# Minibinder variants against Schizosaccharomyces pombe pmp20

The target is peroxisomal membrane associated protein 20 (pmp20) from Schizosaccharomyces pombe.

Target sequence: MVAVGSTLPKVTLWENKPEEVVEFPSQGKFIIVGVPGAFTPPCSSQVPGYIANEKQFAAKGISGIYVVAVNDVFVTKAWKKSFDGGEQSGVHFVADWNGEFTKAFDAGFDASGLLGPLRSKRYAAVVENGKVVKVFIENEVTDVDISSADKVLSSL

Starting binder sequence: MRIYIEVEITDPKTGEVWIYELQKISPERLEELLKELMQRIKKQGVDKITVIVRADDPEKARELAELIVRIFKELGFTNIRVEIRGNEIVVLAELGSDPEELIRKAEELVRKAE

Predicted starting complex, target first:
């Protein structure tokens, strides 16, 4: 289970193209949204709220939103483009292609029955000055409830 | 039925409050979570934990709160309070095992018995 009070794992993550590494801010406040898989119906129902509320999150001091999936960067890039306004959005679509971030963040589950051997649980994590300060964890990976953009935003 | 649970942990050195937000959690899963959480944060010197329970069914909220109290007792918390705040049941648990504080409380009790 993702531990509050902990620092982020030092694991390489990717976005946009294979050579582009994600750099999380060391200062300030940002959000990580962990999802079981790009293009799946529950994940695709969750993400539009984060895109639509970018300004509202920024007004609450959120400097960035990072959607993390155990997929390769070609999949996460195509997924971002699939959303209305996605290509123009400042929301980061982040590839954890080998699942090492998800595993080190203690957010993994075995999805061998459908998606693959390691996938991310559905969560949102608020990170402040490099430390996880709030975590919203869905009890069922198919639920989009407490980790939805509206619920996370209202808690800030 | 909707059950909302918030777990708040205060870092004793900085006063920072760290929060878990949970819904639809079974009693067994909640027990596992609280035990796992306590194992991780004991090394950090955390001495305060608060669990807030909100449910549409007041009897289910009470049952969960009673379970949380039992789990905290098993984990070694000795100063457990239950408060009702509107539609929420709040279980507050502190480690009251500071040796100096325990000695001070014992001395006060002896003095009051005189």
């Amino acid at each position: 289970m993702v531990a509050v009070g902990s620092t982020l794992p030092k694991v390489t993550l990717w976005e946009n193209k294979p050579e582009e590494v994600v750099e999380f801010p060391s200062q300030g406040k940002f959000i990580i949204v962990g999802v079981p898989g790009a293009f799946t119906p529950p994940c695709s129902s969750q993400v539009p709220g984060y895109i639509a509320n970018e300004k509202q999150f920024a007004a609450k001091g959120i400097s960035g939103i990072y959607v993390v999936a155990v997929n390769d960067v070609f999949v996460t890039k195509a997924w971002k483009k699939s959303f209305d306004g996605g290509e123009q959005s400042g929301v980061h679509f982040v590839a954890d292609w080998n699942g090492e971030f998800t595993k080190a963040f203690d957010a993994g589950f075995d999805a061998s029955g459908l998606l693959g051997p390691l996938r991310s649980k559905r969560y949102a994590a608020v990170v402040e000055n490099g430390k996880v300060v709030k975590v919203f964890i869905e009890n069922e990976v198919t639920d989009v409830d407490i980790s939805s953009a509206d619920k996370v935003l209202s808690s800030l | 039925m909707r059950i909302y649970i918030e777990v708040e942990i205060t870092d004793p050195k900085t006063g920072e409050v760290w929060i878990y937000e949970l819904q639809k959690i079974s009693p067994e899963r909640l027990e596992e979570l609280l035990k796992e959480l306590m194992q991780r944060i004991k090394k950090q010197g955390v001495d305060k934990i608060t669990v807030i329970v909100r449910a549409d069914d007041p009897e289910k909220a009470r049952e969960l709160a009673e379970l949380i109290v039992r789990i905290f007792k098993e984990l070694g918390f000795t100063n457990i309070r239950v408060e009702i705040r509107g539609n929420e049941i709040v279980v507050l648990a502190e480690l009251g095992s500071d040796p100096e504080e325990l000695i001070r409380k014992a001395e006060e009790l002896v003095r009051k018995a005189e």

Every structure and outcome here is a computed prediction about the interface, and none is a laboratory measurement.

## Mutant 1: E21M

Predicted affinity after E21M stands slightly below that of the starting design, which remains the template. Position 21 lies in the binder's second strand, and with either side chain it forms backbone hydrogen bonds with target V135 and I137 and rests against target F136. Methionine finds no new partner. Binder Y4 picks up target I146, but binder W18 loses target V133 and binder Y20 no longer packs against target V2 and A3, which may account for the small decline.

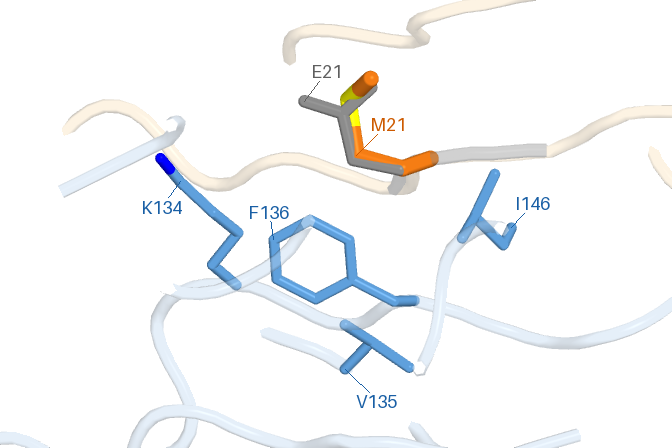
E21M, with the old side chain in gray, the new one in orange and target K134, V135, F136 and I146 in blue. Dashes in these pictures mark polar contacts in a single prediction; the discussion ignores those that don't recur across predictions.

## Mutant 2: E21F

The E21F mutant's predicted affinity for the target increases. Phenylalanine keeps the backbone pairing and the contact with target F136, and also reaches target K134, I146 and S155. Elsewhere, binder R29 gains a hydrogen bond to target N139. Since methionine does not help here, the broad, rigid ring probably matters more than hydrophobicity alone. This mutant becomes the template.

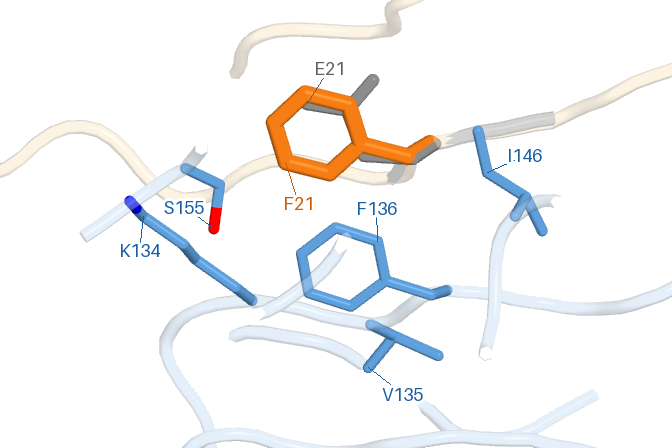
E21F beside target K134, V135, F136, I146 and S155.

## Mutant 3: V17W

Against the target, the V17W form is predicted to perform far worse than the template. Binder V17, in the second strand, only grazes target V133. With tryptophan there, the binder cannot be placed reliably, so no contacts explain the loss. One possibility is that the bulky ring disturbs the strand that pairs with the target. The template keeps valine.

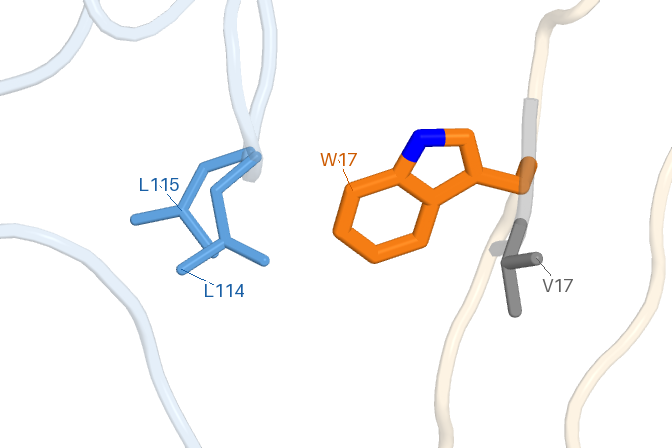
V17W, with the old binder laid onto the new pose and target L114 and L115 drawn.

## Mutant 4: I19Q

Were the binder to take on I19Q, the expected result would be an improvement in binding. This second-strand position keeps its backbone hydrogen bonds with target V133 and V135. Where isoleucine simply lies against target K134, glutamine hydrogen-bonds to it, and a polar amide is plausibly a better neighbor for the charged lysine. Binder E16 also regains a salt bridge with target K131. I19Q is carried forward.

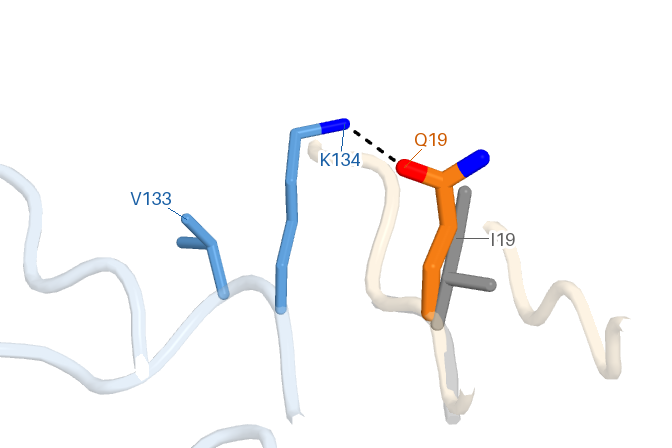
I19Q beside target V133 and K134.

## Mutant 5: K24Y/R29T

Under K24Y/R29T, the computed affinity hardly moves. Binder K24, in the second strand, has a backbone hydrogen bond to target N139 and a salt bridge with target D143, while R29 in the binder's first helix only brushes N139. Neither replacement holds a lasting contact. Binder R2 takes over the bridge to D143 and binder Q23 bonds to the backbone of N139, which may offset the losses. The template is unchanged.

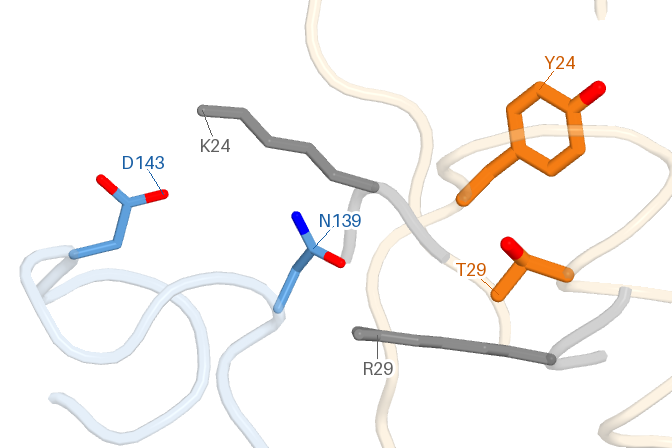
K24Y/R29T with target N139 and D143.

## Mutant 6: L22Y/K24H

Modelled affinity after L22Y/K24H stands far below that of the template, and both substitutions are dropped. In the binder's second strand, tyrosine settles against target I137, which L22 only skims. Histidine keeps the backbone bond to target N139 but gives up the salt bridge with target D143.

Binder Y20 also loses its hold on target M1 and V2, and binder F21 loses target S155. New contacts, including binder D11 with target K131, apparently do not compensate. The loss cannot be assigned to either substitution alone.

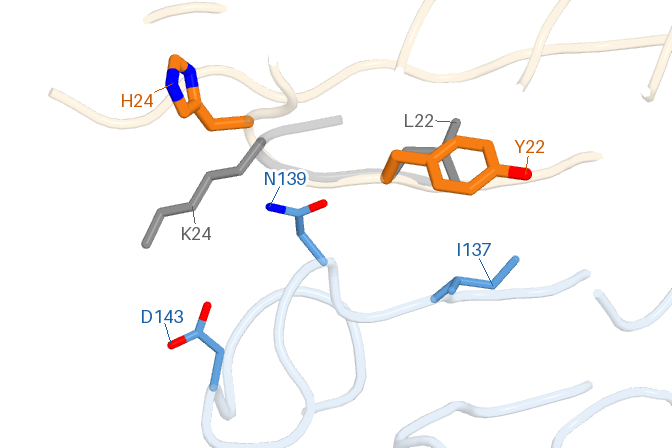
L22Y/K24H with target I137, N139 and D143.

## Mutant 7: L22F/I25D

The L22F/I25D mutant's predicted affinity increases. Phenylalanine turns the marginal contacts of binder L22 into packing against target M1 and I137, hydrophobic side chains that suit a nonpolar ring. In the binder loop after the second strand, aspartate hydrogen-bonds to target N139, which isoleucine scarcely reaches.

Binder D25 sits near the like charge of target E140, but binder R29 now forms a salt bridge with that glutamate, perhaps easing the repulsion. Either substitution or both could supply the gain, and they enter the template together.

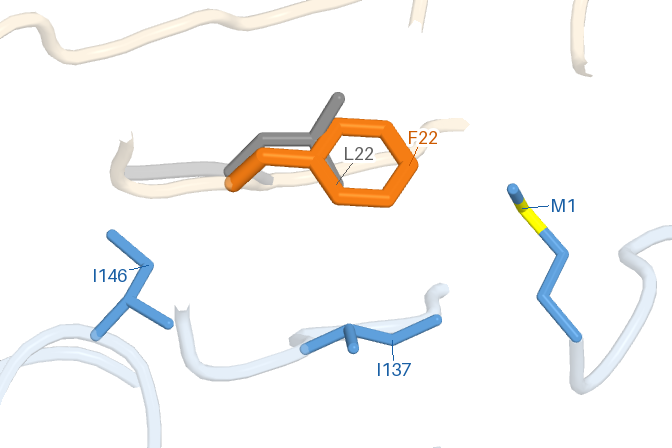
L22F beside target M1, I137 and I146.

## Mutant 8: Q44F

The Q44F form is predicted to bind less well than the template. Q44, in the binder's first helix, hydrogen-bonds to the backbone of target V4. Phenylalanine cannot make that bond and has only a glancing contact with V4, a likely reason for the decline. The salt bridge from binder R2 to target D145 also disappears, along with packing by binder Y4 and I9. Glutamine stays.

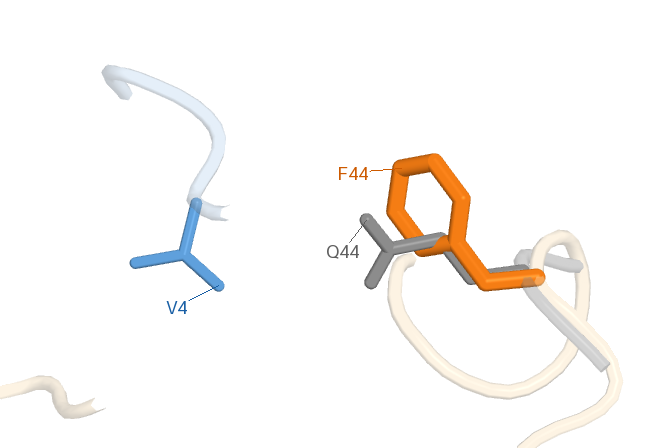
Q44F beside target V4.

## Mutant 9: K24V/Q44R

Were the binder to take on K24V/Q44R, essentially no change in binding would be expected. In the present template, binder K24 makes only slight contact with target N139, and valine does the same. Arginine preserves the hydrogen bond from binder position 44 to the backbone of target V4, consistent with a preference for a long side chain that can donate one. Neither substitution is kept.

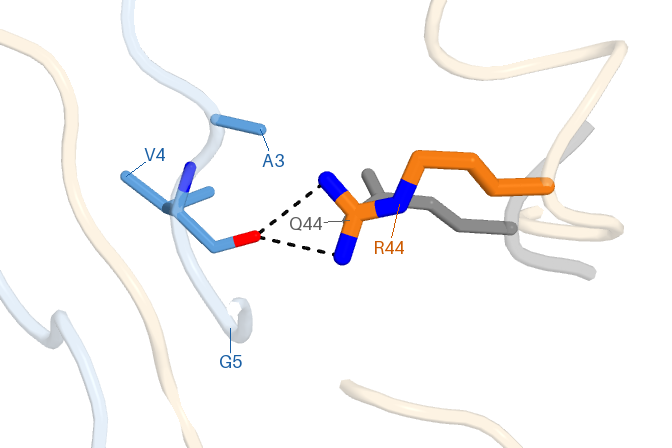
Q44R beside target A3, V4 and G5.

## Mutant 10: D25T/Q44H

Under D25T/Q44H, predicted affinity moves downward, and the template stays as it is. Threonine loses the binder loop's hydrogen bond to target N139, and histidine loses the bond to the backbone of target V4. Both new side chains can form hydrogen bonds in principle, so reach and geometry may be what they lack. This mutant does not separate their effects.

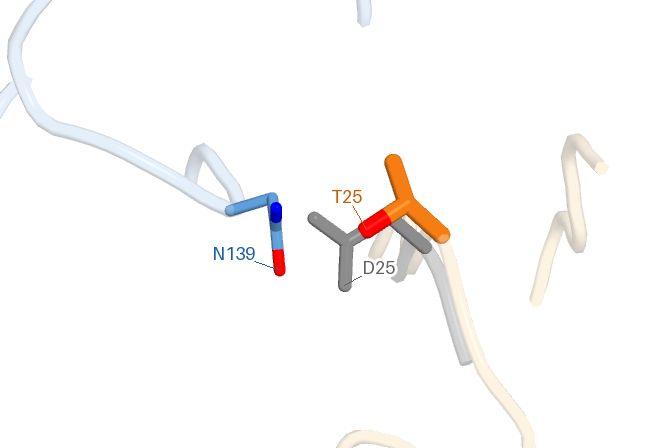
D25T beside target N139.

## Mutant 11: I9M/E36F

Computed affinity after I9M/E36F stands slightly above that of the template. Both positions keep their partners: residue 9 in the binder's first strand lies against target V4, and residue 36 in its first helix against target M1. Binder E16 adds a contact with target V133.

Phenylalanine may suit the nonpolar side chain of target M1 better than glutamate does, but the contacts do little to explain the gain or show which substitution supplies it. Both join the template.

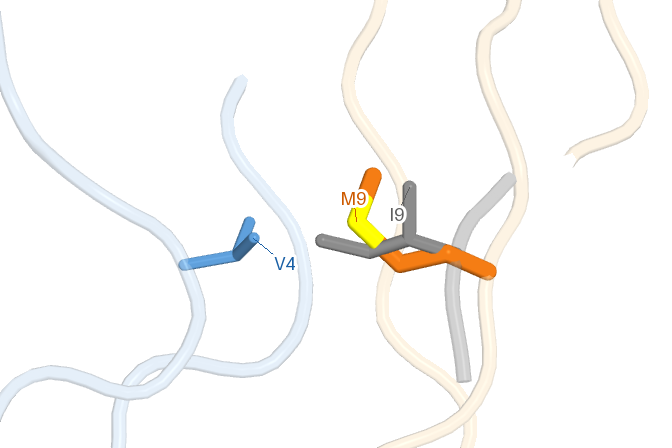
I9M beside target V4.

## Mutant 12: W18I/F22W

The W18I/F22W mutant's predicted affinity decreases sharply. In the template's second strand, W18 spreads across target V4, G5, K131 and V133, and F22 covers target M1 and I137. The mutant has no dependable bound arrangement, so its contacts cannot be read. Isoleucine may be too small for the first site, tryptophan too large for the second, or both. The pair is discarded.

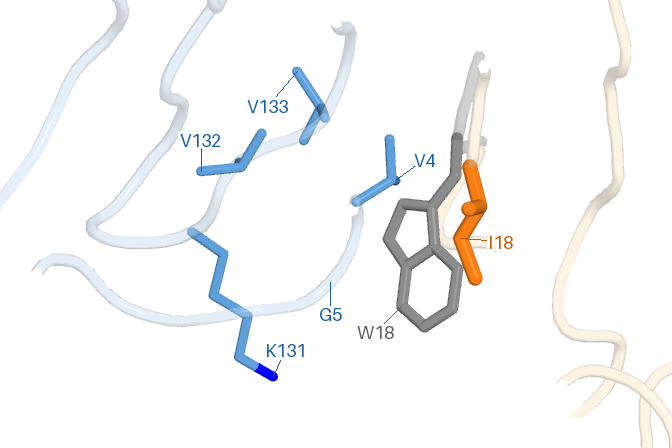
W18I with target V4, G5, K131, V132 and V133.

## Mutant 13: D25T

Against the target, the D25T form is predicted to perform far worse than the template. The hydrogen bond to target N139 is lost again, this time with no accompanying substitution. Farther away, the binder's first strand loses contacts with target V4, K131 and I146, while binder L33 and L37 come against target M1. This suggests that the aspartate helps to position the binder as a whole. The template keeps D25.

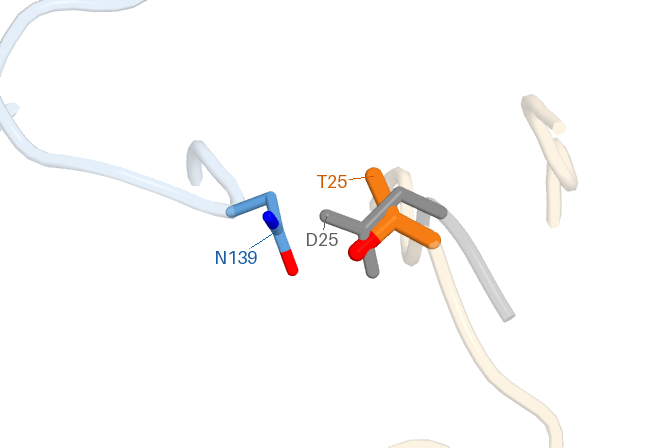
D25T with target N139.

## Mutant 14: K24T/R29W

Were the binder to take on K24T/R29W, the predicted result would be a large loss of binding. Both new side chains lie against target N139, and both residues hydrogen-bond to it, but tryptophan cannot replace the salt bridge from binder R29 to target E140. Binder D11 and E16 also lose their bridges to target K131.

The lost charge pairs may outweigh the added contact. R29 is replaced without a net cost in mutant 5, but there it has no bridge to E140 to lose. Neither substitution is tested alone, and neither is kept.

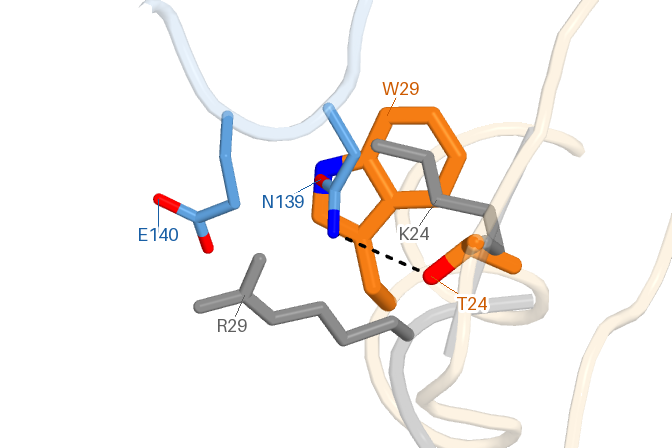
K24T/R29W beside target N139 and E140.

## Final design and target preferences

The best design is mutant 11, which carries I9M/I19Q/E21F/L22F/I25D/E36F relative to the start. It is predicted to bind far better than the starting binder, and its interface is modelled with confidence.

Final binder sequence: MRIYIEVEMTDPKTGEVWQYFFQKDSPERLEELLKFLMQRIKKQGVDKITVIVRADDPEKARELAELIVRIFKELGFTNIRVEIRGNEIVVLAELGSDPEELIRKAEELVRKAE

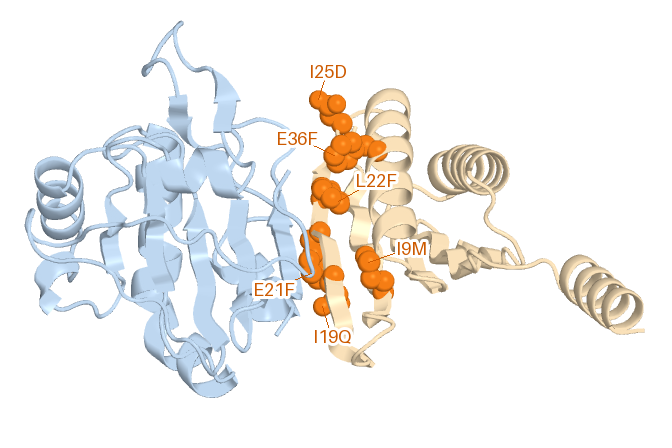
The whole final complex, with the target in pale blue, the binder in pale orange and side chains that differ from the start as orange spheres.

The predictions favor a binder strand that pairs its backbone with target V133, V135 and I137 and presents aromatic side chains at positions 18, 20, 21 and 22. Binder W18 and Y20 cover the region around target V4, F21 lies against target F136 and I146, and F22 meets target M1 and I137. The clearest individual gains come from phenylalanine at 21 and from glutamine at 19, beside target K134.

Around this strand, the favored design sets nonpolar binder M9 and F36 against target V4 and M1. It keeps aspartate at 25 for target N139 and a long hydrogen-bond donor at 44 for the backbone of target V4. Its charges complement the target's: binder D11 and E16 pair with target K131, binder R29 with target E140, and binder R40 with target D106.

The predictions disfavor tryptophan at binder position 17, threonine at 25 and phenylalanine at 44, as well as the combinations L22Y/K24H, W18I/F22W and K24T/R29W. An aromatic ring appears most useful where it extends packing without displacing a hydrogen bond or salt bridge.